The target was a SpoIIAA-like protein from Ekhidna, with the sequence: MPIDQTTYKGKKIITVSYEDFQSKELMIESAKRLADYILSQPEDHIRVFMDLNEALGSREFMAASKAARLRVYAEKTTTSAAIGVTGMKKVLLKGYNAISKSKGVVPFDTKEQALEYLISDGEE

The starting binder was a nanobody, numbered here sequentially along its chain: QVQLVESGGGLVQPGGSLRLSCVASGFTFDTQAANWFRQAPGKEREFVAGVLYEVGATYYADSVKGRFTVSRDDAKNTVYLQMNSLKPEDTGVYYCKRLLRNSRTALWGQGTQVTVSS

A model of the two together, with the target as the first chain:
Amino acid sequence: MPIDQTTYKGKKIITVSYEDFQSKELMIESAKRLADYILSQPEDHIRVFMDLNEALGSREFMAASKAARLRVYAEKTTTSAAIGVTGMKKVLLKGYNAISKSKGVVPFDTKEQALEYLISDGEE
Amino acid sequence: QVQLVESGGGLVQPGGSLRLSCVASGFTFDTQAANWFRQAPGKEREFVAGVLYEVGATYYADSVKGRFTVSRDDAKNTVYLQMNSLKPEDTGVYYCKRLLRNSRTALWGQGTQVTVSS
């Protein structure tokens, strides 16, 4: 699970992809790892770009992601965007987003659209 | 502008109780989380207790579990920290921090002094 950071138009963005995380168990662990990485950052507001093309969606991954979100939301505000949200992942993401008053993870068709959303901090 | 003002600190004997208040004023947005931190002289600021508004979950540092209770009064836009069975180790400046939903900004109060001494 590559987790890196980059700068897009002067703003820090955490990037994550799911290469080599092609099992339910690995995807569950990925949710904990991403939350830990976000919580380790010094900033109060974290921008996250997620490339879900390689991600394996499952109800168990969504449950782990919801639990991890509670940990993060206790200490950080976030703006989160994803690409690769098609088919069943779309349904799972809707369920993930539906239980929170926050915007959650917003899906986009292209990385450029996602990055523009992230630097606007969700105001678009 | 939104401001946080802590109050309720003071000098108390070991075993005593204090109730801290954190009032938000000005324009208010949805609060995501409200947390209490404390800082003793020469030490780093440490997490004490907090509440995640969306689900009402409360969290406590191990050193205060069972003695401190965080609560809120949304009508007054206020978060409380009830501190019971106070120990000298609880001495410090207590800060209120709020995370506002869909905002880059965390708000900090100026702090209120708590001193637990004989």

All structures and binding effects were model predictions, and experiments might show otherwise.

After the replacement F29→G in the binder's CDR1, the predicted affinity for the target was higher than that of the starting design. Neither residue made a lasting contact with the target. Elsewhere, however, the backbone of binder S103 gained a hydrogen bond to target H45, and binder W108 gained one to target D44. Removing the aromatic ring may therefore have acted indirectly, by changing how the nanobody settled against the target. This mutant became the baseline, the best design so far and the one on which further replacements were made.

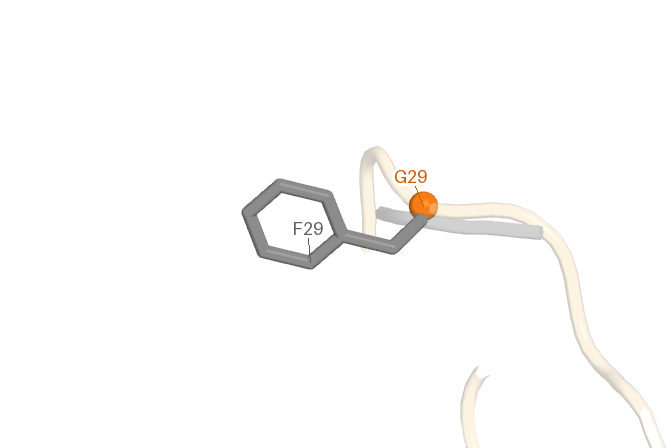
Binder replacement F29→G, with no target residue near enough to be drawn; close-ups show the old side chain in gray, the new one in orange and any target residues in blue. Only one of the repeated predictions is pictured each time, with dashes for its possible hydrogen bonds; the description keeps to bonds found in a majority of the models.

For Q32→R, also in CDR1, the computed affinity showed a large decline from the baseline. The glutamine had hydrogen-bonded to the backbone of target Y73 and K76 and rested against Y73, whereas the mutant could not be placed reliably on the target. The longer, charged arginine probably could not reproduce this close polar fit.

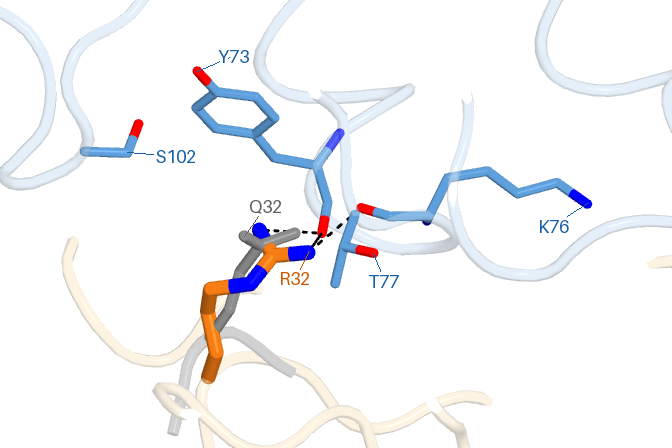
Binder replacement Q32→R beside target Y73, K76, T77 and S102.

Predicted binding strength for the CDR2 mutant E54→G was far lower than for the baseline. The glutamate had lain against target loop residue S100 and formed a hydrogen bond with it. With glycine, no dependable binding arrangement emerged. Loss of that polar contact, perhaps together with a more flexible CDR2 backbone, was a plausible cause.

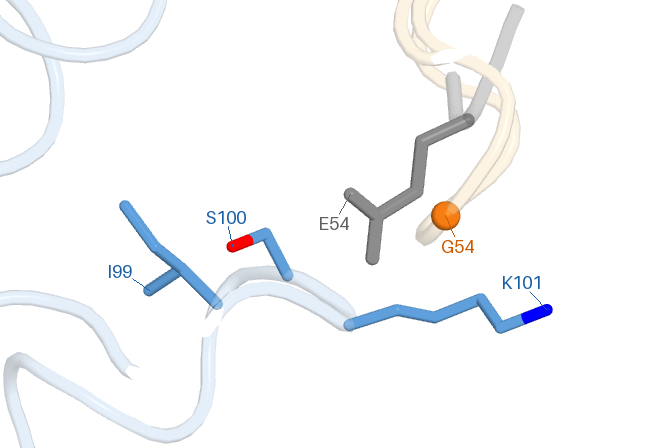
Binder replacement E54→G with target I99, S100 and K101.

The neighboring CDR2 mutant, V55→A, was predicted to bind the target much more weakly. The valine had only grazed target L70, yet shortening it left the position of the nanobody on the target uncertain. So marginal a contact did not explain the size of the loss, and valine was retained.

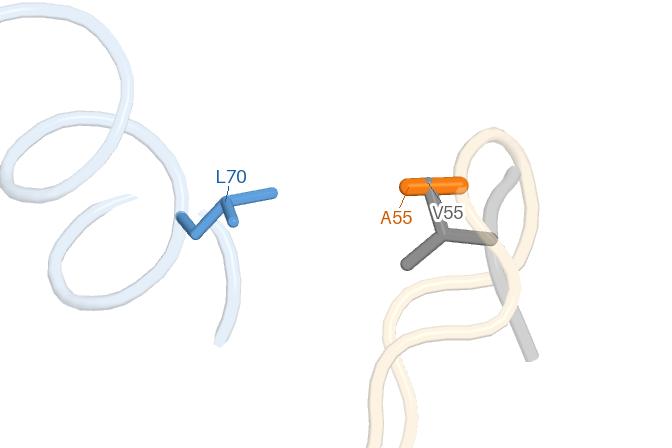
Binder replacement V55→A near target L70.

The outcome of Y59→R in CDR2 was a gain in modelled binding. The tyrosine had rested against A74 in a target helix. Arginine kept that contact and added a hydrogen bond to the A74 backbone and a salt bridge with target E75. Elsewhere, binder K97 lost a hydrogen bond to the E75 backbone, binder R104 lost contact with target G122, and binder W108 lost its bond to target D44. The reach and positive charge of arginine apparently outweighed these losses, and the mutant became the baseline.

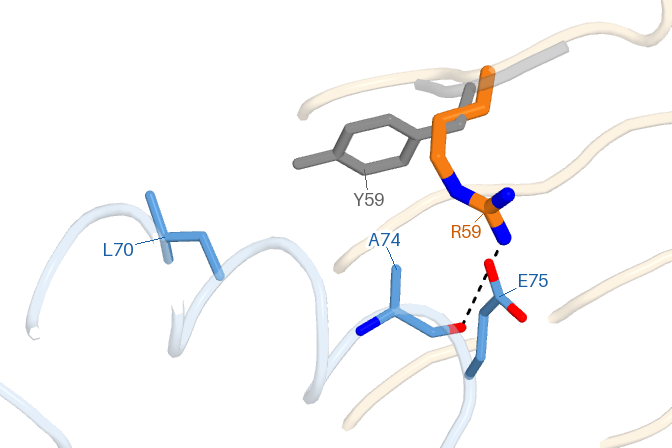
Binder replacement Y59→R alongside target L70, A74 and E75.

After S103→Q in CDR3, the predicted affinity was about the same. Both residues hydrogen-bonded to target strand residue T77 through their own backbone, which probably explained why a longer polar side chain made little difference. The baseline kept serine.

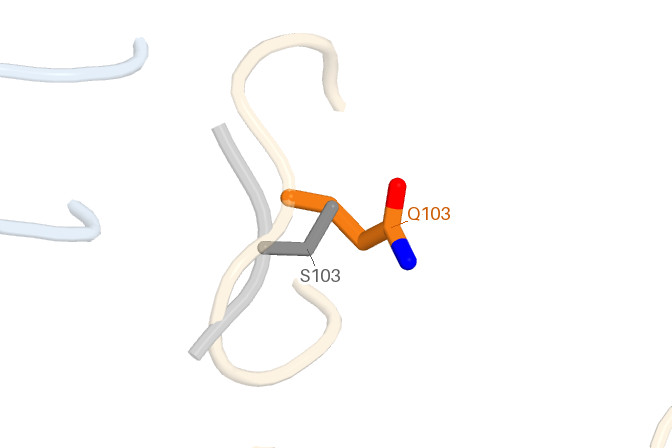
Binder replacement S103→Q, with no target residue close enough to appear.

For L52→R in CDR2, the computed affinity fell far below the baseline. Leucine had nestled against L70 and Y73 on the target helix. Arginine instead hydrogen-bonded to the L70 backbone and lay against target A74, while binder E54 gained a hydrogen bond to the backbone of target K101. These polar contacts seemed a poor exchange for a nonpolar side chain covering a hydrophobic patch.

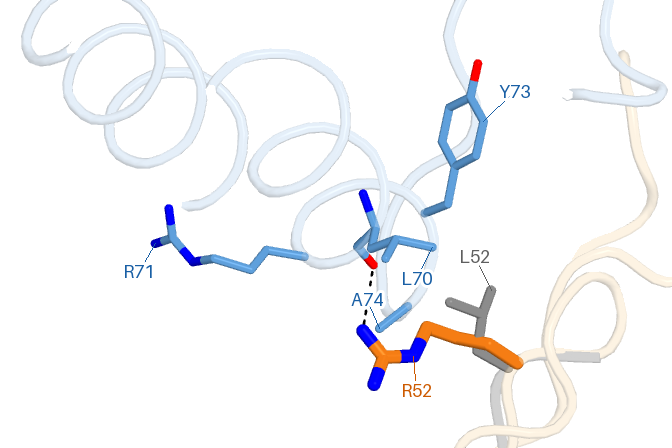
Binder replacement L52→R with target L70, R71, Y73 and A74.

Modelled binding strength for the R59→F mutant was lower than for the baseline. Phenylalanine lay against target L70, R71 and A74, but could form neither the salt bridge with E75 nor the hydrogen bond to the A74 backbone. Binder F47 came into contact with target E75, and binder E54 and K97 gained hydrogen bonds to the backbone of target K101 and E75, respectively. As with the original tyrosine, aromatic packing at position 59 appeared to be worth less than the polar interactions of arginine.

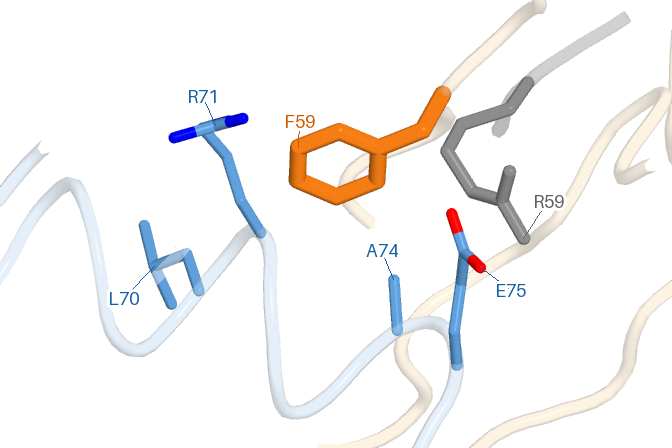
Binder replacement R59→F beside target L70, R71, A74 and E75.

The CDR1 mutant Q32→S was expected to bind the target far more weakly than the baseline. It yielded no trustworthy model of the complex. Serine can form hydrogen bonds, but was probably too short to reach the backbone of target Y73 and K76 as glutamine had. Together with the arginine result, this suggested that both the length and the amide group of glutamine suited the site.

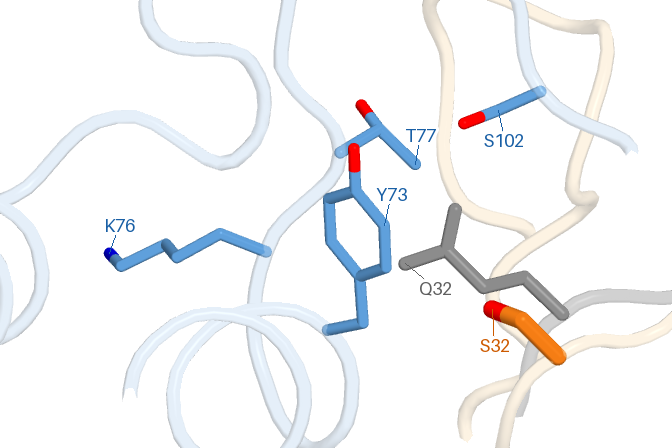
Binder replacement Q32→S with target Y73, K76, T77 and S102.

The outcome of L52→P was a loss of predicted binding. Proline made no persistent contact where leucine had covered target L70 and Y73, and binder N102 lost a hydrogen bond to the backbone of target K103. Proline may also have constrained CDR2, but the feature it shared with arginine at this position was the loss of packing against the hydrophobic patch.

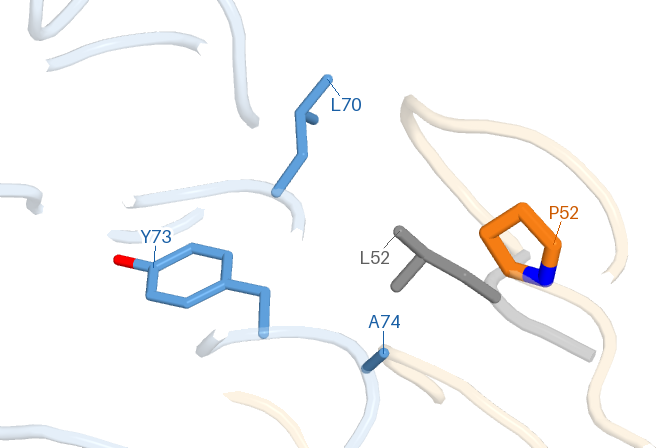
Binder replacement L52→P near target L70, Y73 and A74.

After R104→S in CDR3, the computed affinity for the target was higher. Arginine had rested against target H45 and D121 and hydrogen-bonded to the backbone of target L118, but it had also placed its positive charge near target R47. Serine kept the H45 and D121 contacts while giving up both the hydrogen bond and the charge. Relief of repulsion was a likely reason for the gain, and this mutant was carried forward as the baseline.

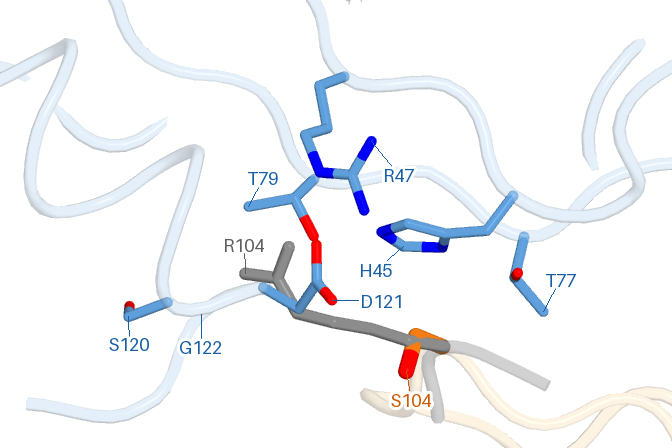
Binder replacement R104→S among target residues including H45, R47 and D121.

For A106→S in CDR3, the predicted affinity showed no real departure from the baseline. Alanine had sat against target loop residue D44, and serine exchanged this contact for a hydrogen bond to the same residue. Binder R101 also came close to the similarly charged target K101. That repulsion, or the cost of removing water from the hydroxyl, may have offset the new bond. Alanine was retained.

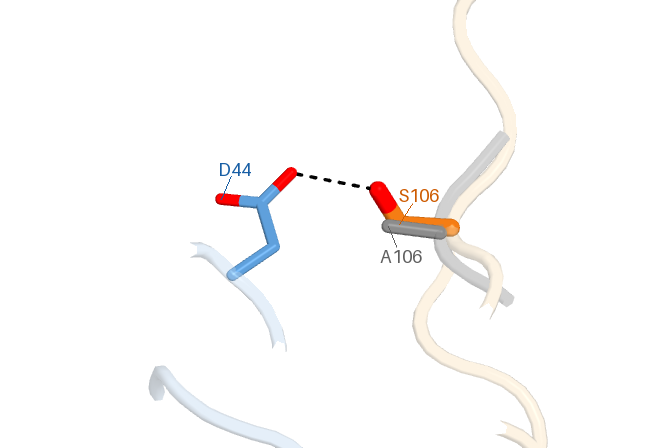
Binder replacement A106→S next to target D44.

Computed binding strength for the CDR3 mutant N102→G was lower than for the baseline. Asparagine had hydrogen-bonded to the backbone of target K101 and K103 and touched the intervening S102, whereas glycine made no sustained contact. The amide side chain thus appeared to fasten CDR3 to the exposed backbone of this target loop.

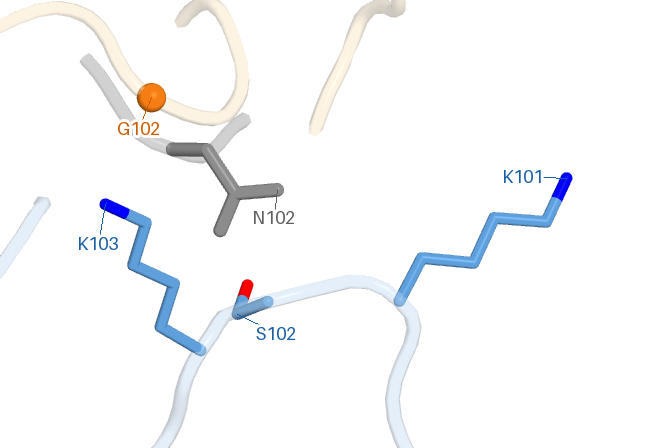
Binder replacement N102→G with target K101, S102 and K103.

The K97→G mutant, altered at the base of CDR3, was predicted to bind the target much less well. Lysine had formed a salt bridge with target D44, and without it the nanobody had no well-defined placement. The charge pair was probably an important anchor, although glycine might also have loosened the base of the loop.

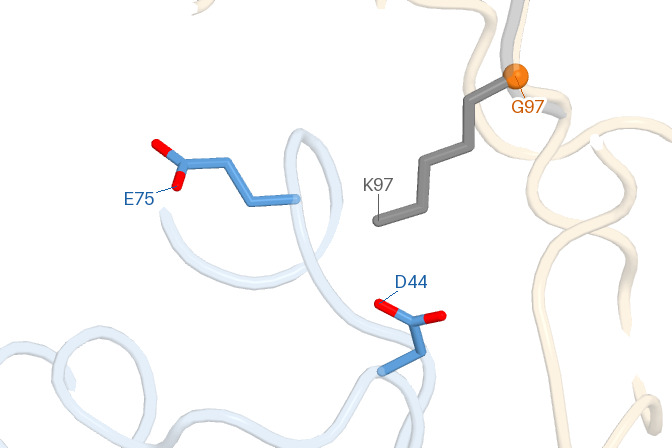
Binder replacement K97→G, overlaid on the earlier design's pose, with target D44 and E75.

The outcome of E54→Q in CDR2 was a loss of modelled binding. Although similar in size to glutamate, glutamine only brushed target I99 and S100 and did not keep the hydrogen bond to S100. Binder N102 also lost its bond to the backbone of target K101, and binder R101 approached the like charge of that lysine. Since glycine had fared poorly too, the carboxylate itself seemed to matter, perhaps as a stronger hydrogen-bond acceptor beside a positively charged loop.

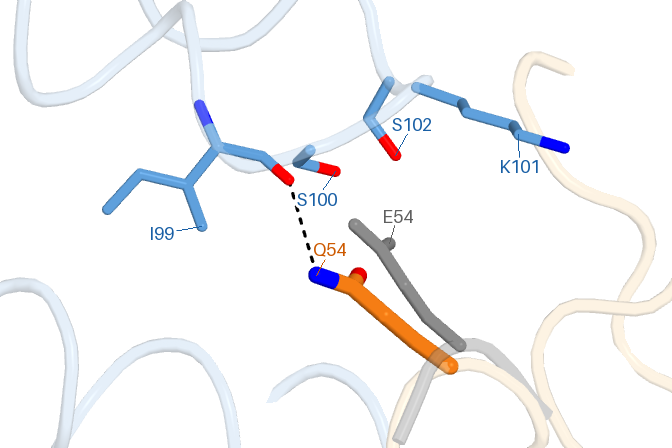
Binder replacement E54→Q alongside target I99, S100, K101 and S102.

After R59→N, the predicted affinity was lower. The short, neutral asparagine had no stable contact with the target, so the packing against A74 and the salt bridge with E75 were both lost. Binder N102 also lost its hydrogen bond to the target K101 backbone and its contact with target S102. Polarity alone appeared insufficient at position 59, where arginine was the only residue tried that could pair its charge with E75.

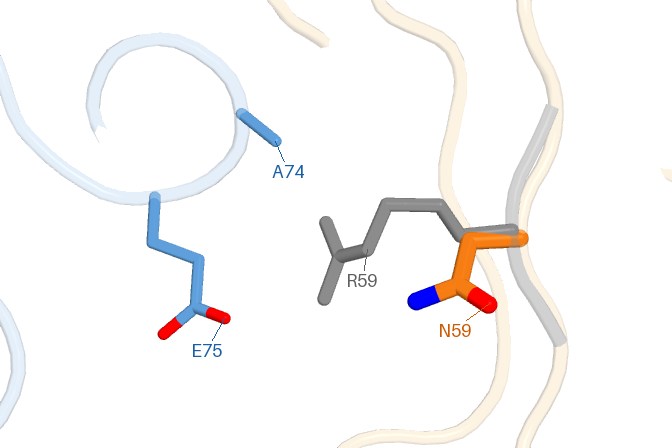
Binder replacement R59→N near target A74 and E75.

For A33→L in CDR1, the computed affinity dropped steeply from the baseline. The alanine methyl group had sat directly against target A74, and the leucine mutant gave no convincing bound arrangement. There was probably too little room against the helix for a larger, branched side chain.

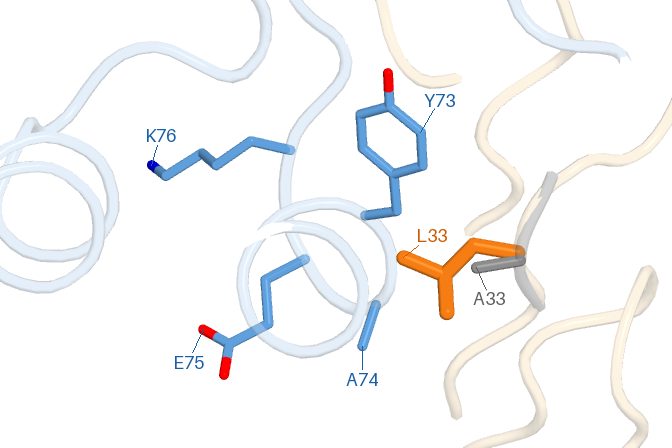
Binder replacement A33→L, overlaid on the earlier design's pose, with target Y73, A74, E75 and K76.

Predicted binding strength for the A33→W mutant was far lower than for the baseline. With an indole ring replacing the methyl group that had met target A74, the complex could not be modelled with confidence. The leucine and tryptophan results together suggested that added bulk at this position prevented a close approach to the helix, and alanine was kept.

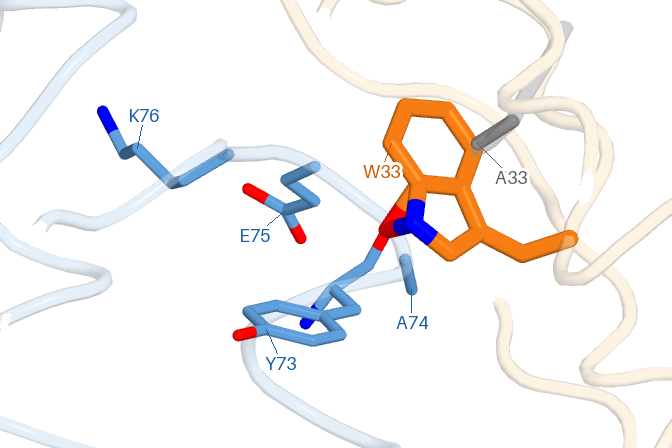
Binder replacement A33→W beside target Y73, A74, E75 and K76.

The best design overall carried F29→G, Y59→R and R104→S. It was predicted to bind far better than the starting nanobody, although its interface was modelled with only moderate confidence.

Its sequence was: QVQLVESGGGLVQPGGSLRLSCVASGFTGDTQAANWFRQAPGKEREFVAGVLYEVGATRYADSVKGRFTVSRDDAKNTVYLQMNSLKPEDTGVYYCKRLLRNSSTALWGQGTQVTVSS

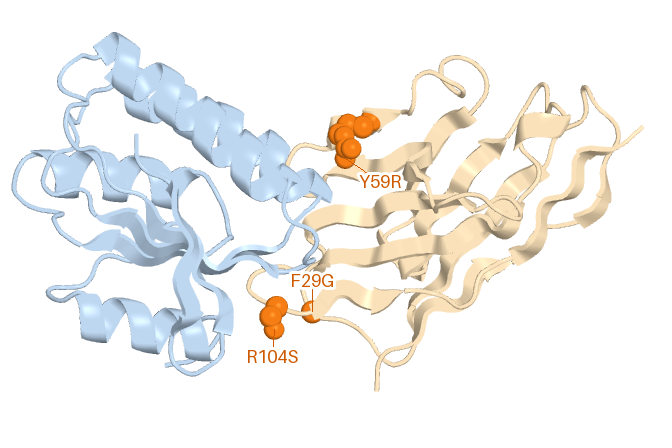
The whole final complex, with the target in pale blue, the binder in pale orange and the side chains that differ from the start as orange spheres.

Taken together, the predictions favored a binder that fitted closely against the target helix bearing L70, Y73, A74 and E75. On the binder, this called for a small alanine at 33, a hydrophobic leucine at 52, a glutamine at 32 to reach the target backbone, and a long, positive arginine at 59 to pair with E75. Beyond the helix, they favored a lysine at binder position 97 opposite target D44, with a glutamate at 54 and an asparagine at 102 to hydrogen-bond to the target loop from S100 to K103. Binder N35, L99 and R101 also contacted the target but were not varied.

A small, neutral serine was preferred to arginine at binder position 104, near target R47. Glycine at 29 and valine at 55 were favored despite little or no direct contact, while the polar replacements tried at 103 and 106 made little difference. The predictions argued against adding bulk at 33, placing arginine or proline at 52, changing the reach of the side chain at 32, and removing the amide at 102 or the charges at 54, 59 and 97.